# Mutating a minibinder against a RelE/ParE family toxin

A valine on a β-strand gave this site its character, offering a backbone for hydrogen bonding and a side chain for nonpolar packing. It belonged to the target, a type II toxin-antitoxin system RelE/ParE family toxin from Haliscomenobacter sp., for which a 94-residue minibinder was designed. All structures and effects on binding were computed, so they are plausible estimates and not measurements.

Target sequence: MVNAKYRVIVSNPAQKRLRAIFTYLNENSSTETAQKVRKSLLETVKSLEKMPQRRSVLPGTEDMNPPYRYTKKWSYKIVFKIVELKKEVRVLDFFHEKQNPDKLKKLIK

Starting binder: DDDDEGALTVEQLDKLLEFRERAIADPRDRRLWDRFERTRSPGERARIILRLVARLERRLARRARGGSSASSPERARAARDLIEAMRDIARGLQ

In the starting model, the binder's N-terminal loop ran along the strand bearing the target's Val10. Its first helix lay against the target's Gln15, Arg38 and Leu42, and its second reached the target's Arg19. Each mutant was made from the best design so far, called the template.

## 1. L13K

L13K came out far behind in the prediction. The binder's Leu13, in the first helix, had rested against the target's Val10 and Gln15, whereas the mutant could not be placed reliably. Burying a charge beside the valine was probably too costly.

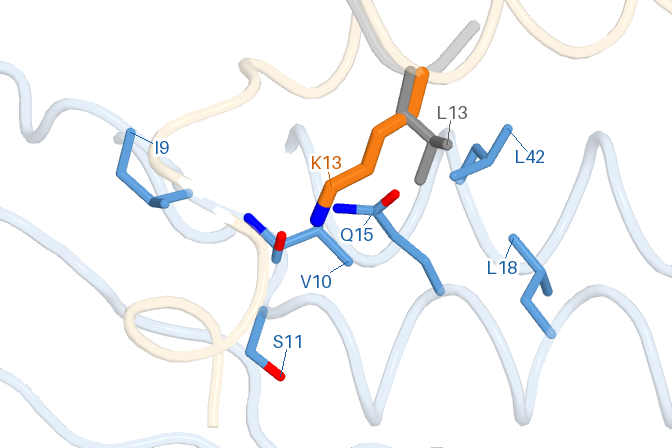
L13K is overlaid on the template's pose near target Val10, Gln15, Leu18 and Leu42, with the old side chain gray, the new one orange and target residues blue. The close-ups each come from a single predicted structure, whose polar contacts are dashed; the description keeps to bonds found in a majority of the models.

## 2. D1H/L13P

D1H/L13P also fell far behind, with no dependable binding arrangement. The mutations removed the loop aspartate that had paired with the target's Lys81 and the leucine beside its Val10. Proline lacks an amide hydrogen and may have distorted the first helix, although neither change was tested alone.

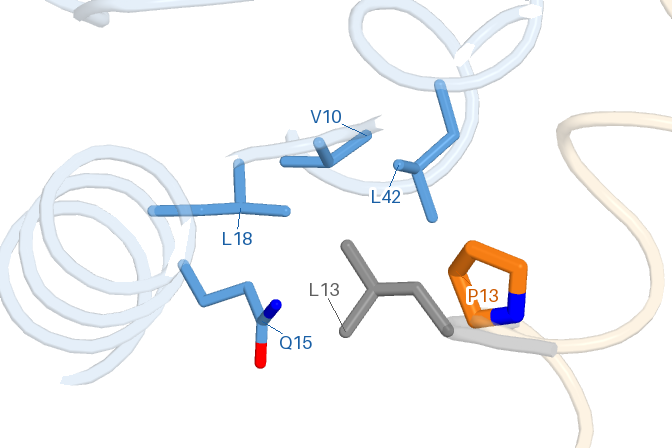
L13P is superimposed on the template's pose beside target Val10, Gln15, Leu18 and Leu42.

## 3. L8F/V10A

With L8F/V10A, the modelled interface deteriorated. Both binder positions kept their backbone hydrogen bonds to the target's strand. However, Phe8 in the loop lost the leucine's packing against target Gln15, and Ala10 in the first helix reached target Val45 but no longer packed against Val8 or Lys46. Either loss could have been responsible.

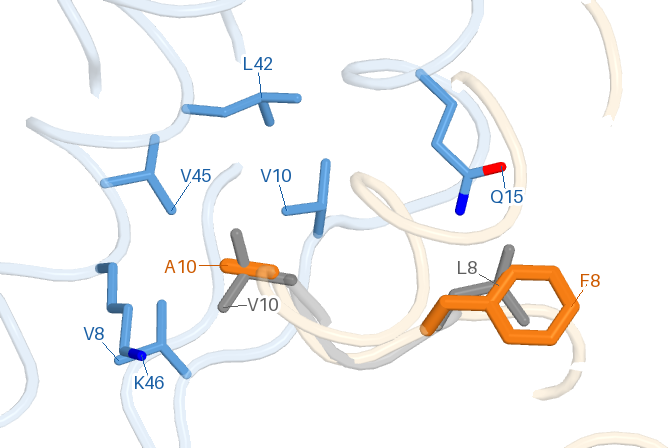
L8F/V10A is shown with target Val8, Val10, Gln15, Val45 and Lys46.

## 4. L13A/R20G/A25R

L13A/R20G/A25R came out ahead in the prediction and became the template. In the binder's first helix, Ala13 still met target Val10 but gave up Gln15. Position 20 had no lasting contact before or after, and the new Arg25 only grazed target Gln35.

Nearby, the binder's Val10 lost its backbone bond to target Val8 but gained packing against Leu42. Its Asp14 formed a salt bridge with target Arg38, and its Leu17 reached target Leu18. The smaller alanine may have let the helix settle differently, though the gain belonged to the mutations jointly.

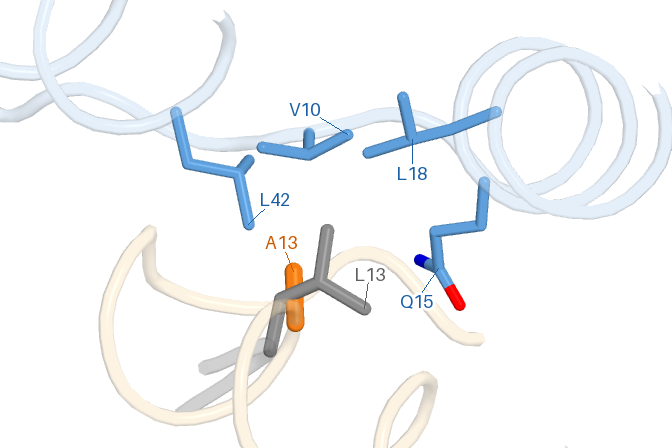
L13A is shown among target Val10, Gln15, Leu18 and Leu42.

## 5. L8D/L16Q

The modelled interface deteriorated sharply with L8D/L16Q. The binder's Asp8 kept the backbone bond to target Val10 but exchanged packing against Gln15 for a hydrogen bond. Binder Gln16 also bonded to that glutamine, which Leu16 had only brushed, while binder Gly6 switched from it to target Asn12. The new polar contacts apparently could not replace the nonpolar surface of Leu8.

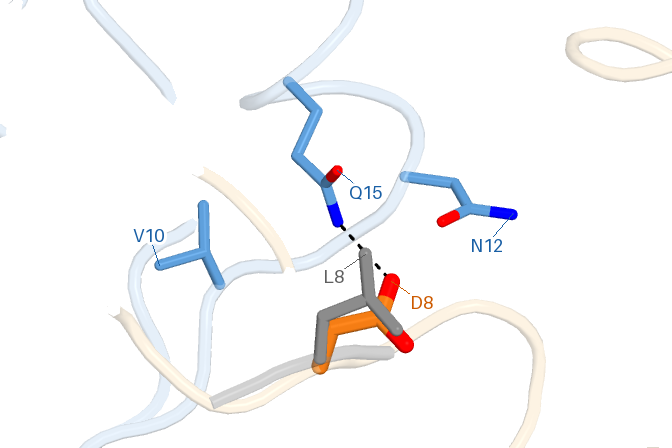
L8D is shown beside target Val10, Asn12 and Gln15.

## 6. E37A

E37A came out behind in the prediction. Glu37, in the binder's second helix, had lain against the target's Arg19 and formed a salt bridge with it, while alanine scarcely reached it. This single mutation suggested that the glutamate's charge, length or both mattered.

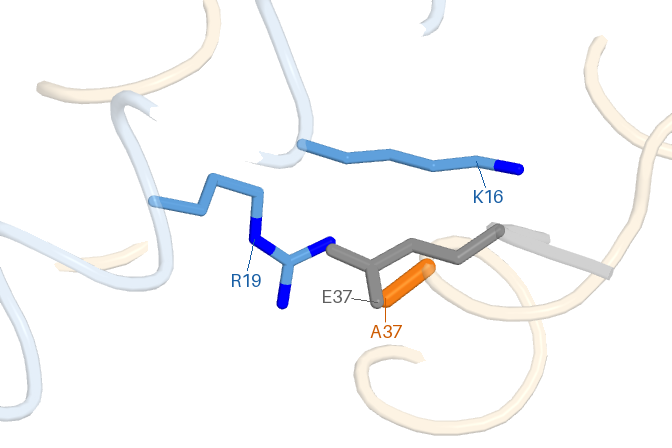
E37A is shown with target Lys16 and Arg19.

## 7. D14E/L17N

D14E/L17N finished about level in the prediction, and the template was retained. The binder's Asp14 had engaged target Arg38, Lys39 and Leu42, but glutamate kept only the packing against Leu42. One turn along, Asn17 held on to target Arg38 and lost Leu18 and Arg19. The contacts did not explain why these losses cost so little.

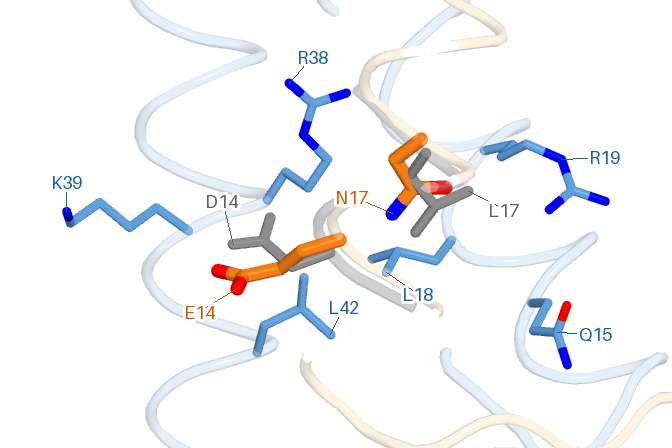
D14E/L17N is shown against target Leu18, Arg19, Arg38, Lys39 and Leu42.

## 8. E11Y/E37W

E11Y/E37W dropped far behind, and the prediction gave no trustworthy placement. The binder's Glu11 and Glu37 had formed salt bridges with the target's Lys46 and Arg19, respectively. Aromatic replacements removed those charge pairings and added bulk that may have been hard to accommodate.

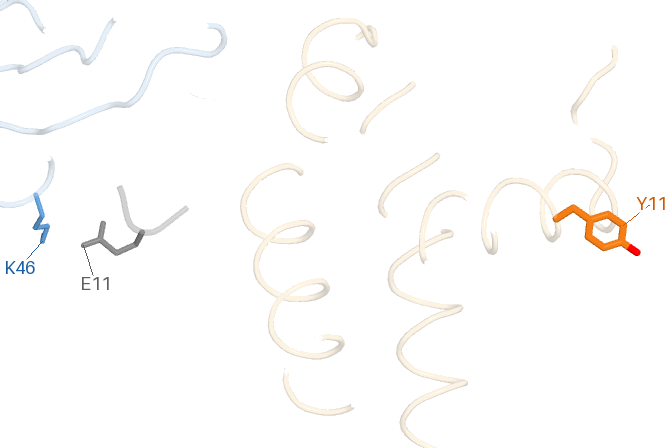
E11Y is laid over the template's pose next to target Lys46.

## 9. A13G/E18N

The prediction put A13G/E18N far behind, leaving the binder's position uncertain. Its Ala13 had sat against target Val10, whereas its Glu18 had hardly met target Arg38. Glycine removes the packing methyl group and tends to destabilize helices, but asparagine is also a poor helix former, so both may have contributed.

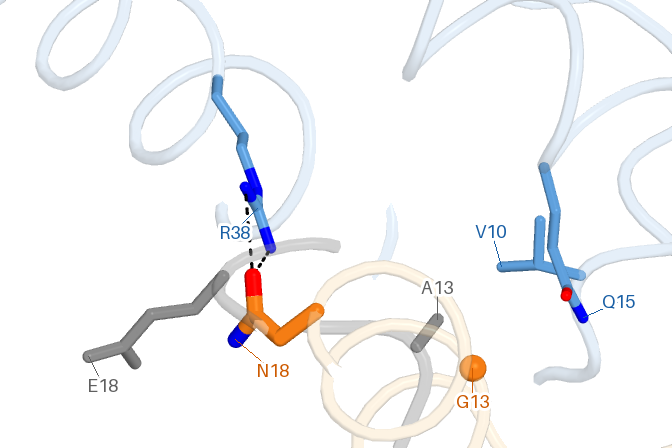
A13G/E18N is shown with target Val10, Gln15 and Arg38.

## 10. E21Q

E21Q improved the modelled interface and was carried forward. In the first helix, Gln21 preserved the glutamate's packing against target Phe22 but gave up its salt bridge to Arg38. The binder's Leu17 now reached Phe22 too, although its Val10 and Glu37 lost packing against target Lys46 and Arg19, respectively. A neutral amide may have suited the aromatic neighbor better than a carboxylate.

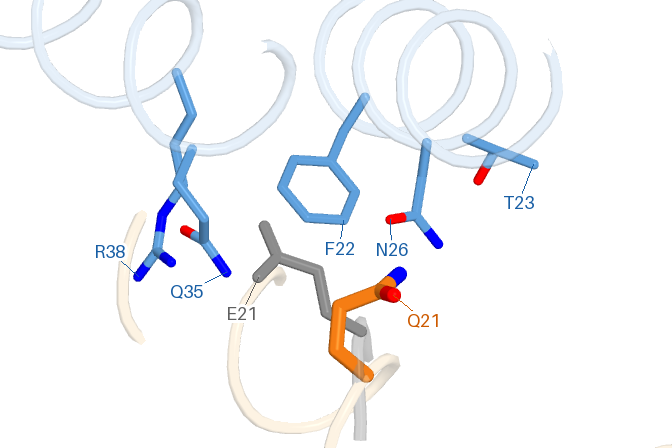
E21Q is shown near target Phe22, Thr23, Asn26 and Arg38.

## 11. D4A/E18L

D4A/E18L came out ahead in the prediction and became the template. The binder's Ala4 lost the loop's salt bridge to target Arg90, while the neighboring Asp3 gained one to target Lys81 and packed against Leu92. In the first helix, the new Leu18 lay against target Arg38, which glutamate had only skimmed, and binder Gln21 gained a hydrogen bond to target Thr23. Leucine can pack along an arginine's hydrocarbon stem, but the loop's new contacts could equally have helped.

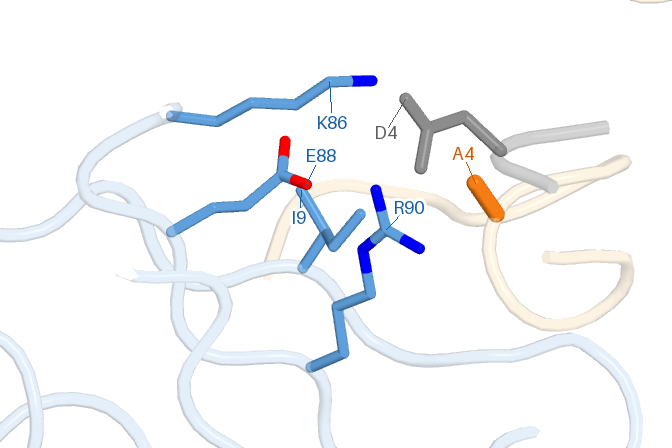
D4A is shown with target Ile9, Lys86, Glu88 and Arg90.

## 12. L8Q

L8Q caused a large deterioration of the modelled interface. The binder's Gln8 retained both the backbone bond to target Val10 and the packing against Gln15, and only the distant bond from binder Gln21 to target Thr23 disappeared. These contacts poorly explained so large an effect, although a preference for leucine fitted the earlier mutants at position 8.

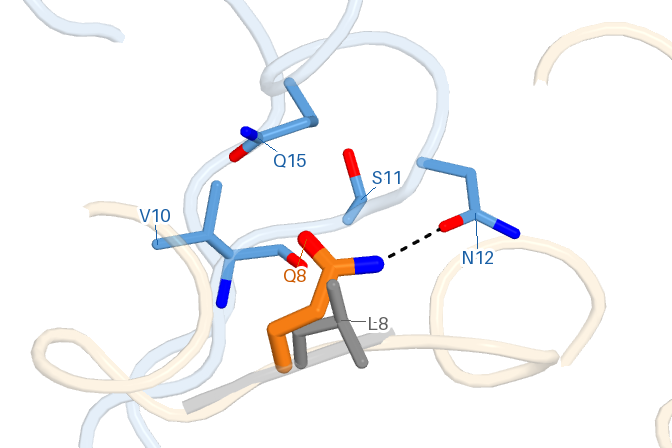
L8Q is shown beside target Val10, Ser11, Asn12 and Gln15.

## 13. T9S/E37Q

T9S/E37Q trailed the template in the prediction. In the binder's loop, serine touched the target's strand as lightly as threonine had. Gln37 replaced the salt bridge to target Arg19 with a hydrogen bond and lost the backbone bond to Lys16. Binder Gln21 also traded its bond to target Thr23 for packing against Asn26. Together with E37A, this pointed to a role for negative charge at position 37.

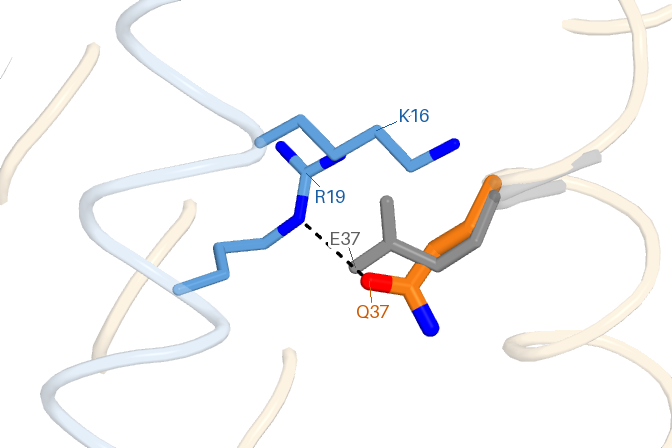
E37Q is shown with target Lys16 and Arg19.

## 14. L16D/L17I/E37S

With L16D/L17I/E37S, the modelled interface deteriorated. The binder's Ile17 kept all the leucine's partners, and Asp16 turned marginal contacts into a hydrogen bond with target Gln15 and a salt bridge with Arg19. Ser37, however, only hydrogen-bonded to that arginine, and binder Gly6 and Gln21 lost their hydrogen bonds. The new charge pair perhaps failed to compensate for the old one.

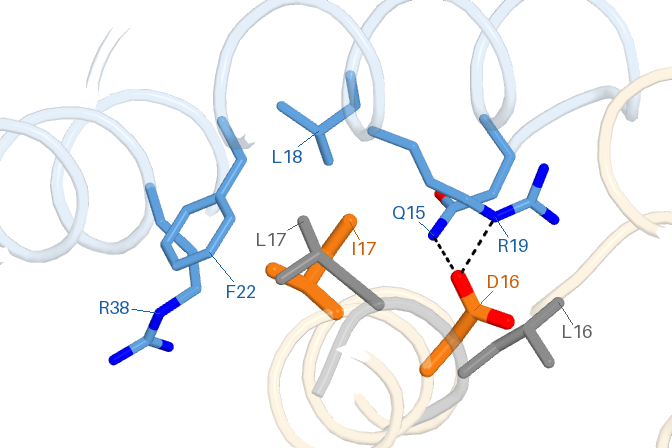
L16D/L17I is shown among target Gln15, Leu18, Arg19, Phe22 and Arg38.

## 15. L8Y/L17D

L8Y/L17D came out far behind in the prediction. The binder's Tyr8 kept its backbone bond but packed against target Asn12 instead of Gln15. Its Asp17 formed a salt bridge with target Arg38 while abandoning Leu18, Arg19 and Phe22. Losing either leucine's packing plausibly outweighed the added charge pair.

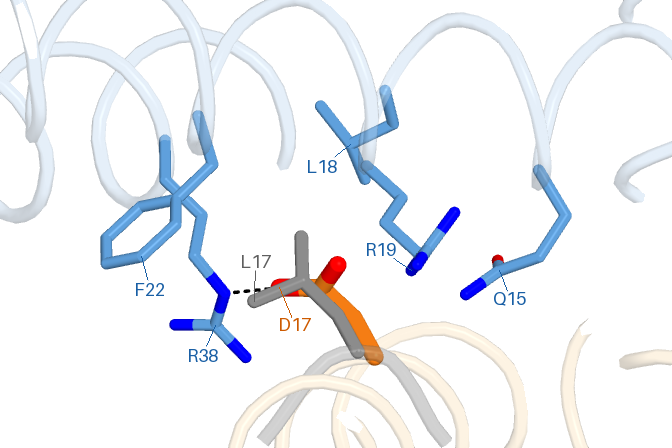
L17D is shown facing target Leu18, Arg19, Phe22 and Arg38.

## 16. L17R

L17R fell far behind, with no convincing modelled complex. The binder's Leu17 had nestled among the target's Leu18, Arg19, Phe22 and Arg38. An arginine there probably suffered from both partial burial and repulsion by its positive neighbors.

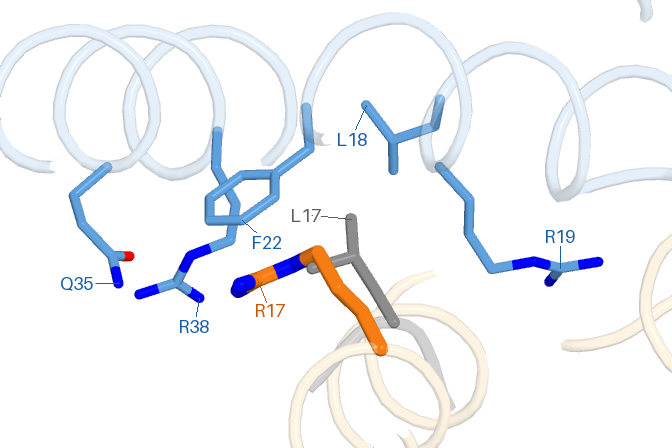
L17R is overlaid on the template's pose among target Leu18, Arg19, Phe22 and Arg38.

## 17. G6F/T9D/L16F

G6F/T9D/L16F ended behind in the prediction. The binder's Phe6 kept the backbone bond to target Gln15 and added packing there and against Asn12. Its Asp9 remained peripheral, and Phe16 leaned more fully on target Arg19. Meanwhile, binder Asp3 lost target Leu92, and binder Arg45 lost its hydrogen bond to target Asn12. These losses or reduced loop flexibility may have offset the added packing.

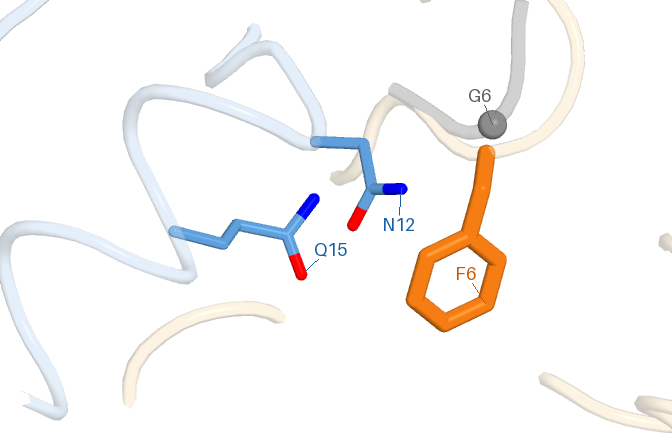
G6F is shown next to target Asn12 and Gln15.

## What the predictions favored

The best design was mutant 11, which carried D4A/L13A/E18L/R20G/E21Q/A25R and came out far ahead of the starting binder, with a confidently predicted interface.

Final binder: DDDAEGALTVEQADKLLLFGQRAIRDPRDRRLWDRFERTRSPGERARIILRLVARLERRLARRARGGSSASSPERARAARDLIEAMRDIARGLQ

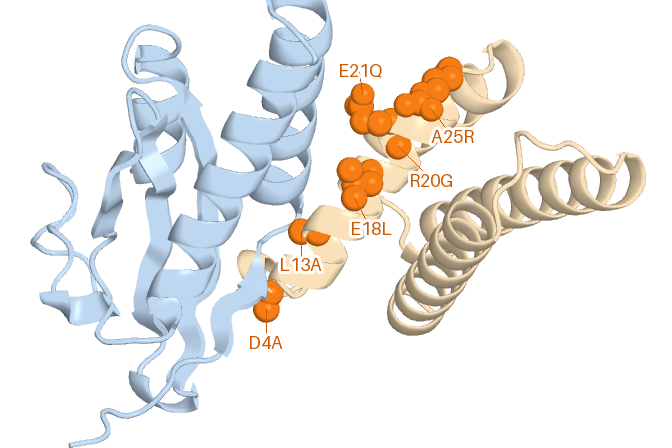
The final complex is shown with the target pale blue, the binder pale orange and side chains that differ from the start as orange spheres.

In the binder's loop, the predictions favored leucine at position 8, bonded through its backbone to target Val10 and packed against Gln15. Every mutant with a polar or aromatic replacement fell behind. The binder's acidic Asp3 met target Lys81 and Arg90, though it was never varied.

Along the first helix, the favored design placed Val10 against target Val8 and Leu42, Ala13 against target Val10, and Leu17 against target Leu18 and Phe22. Asparagine at 17 was tolerated alongside D14E. Neutral glutamine was preferred to glutamate at 21, while alanine at 13 and leucine at 18 were supported only in combination with other mutations. In the second helix, the predictions favored glutamate at 37, opposite target Arg19.

The changes to avoid, by these predictions, were replacing Leu8, placing lysine at 13 or a charge at 17, removing the acid at 37 and, less certainly, putting proline or glycine at 13.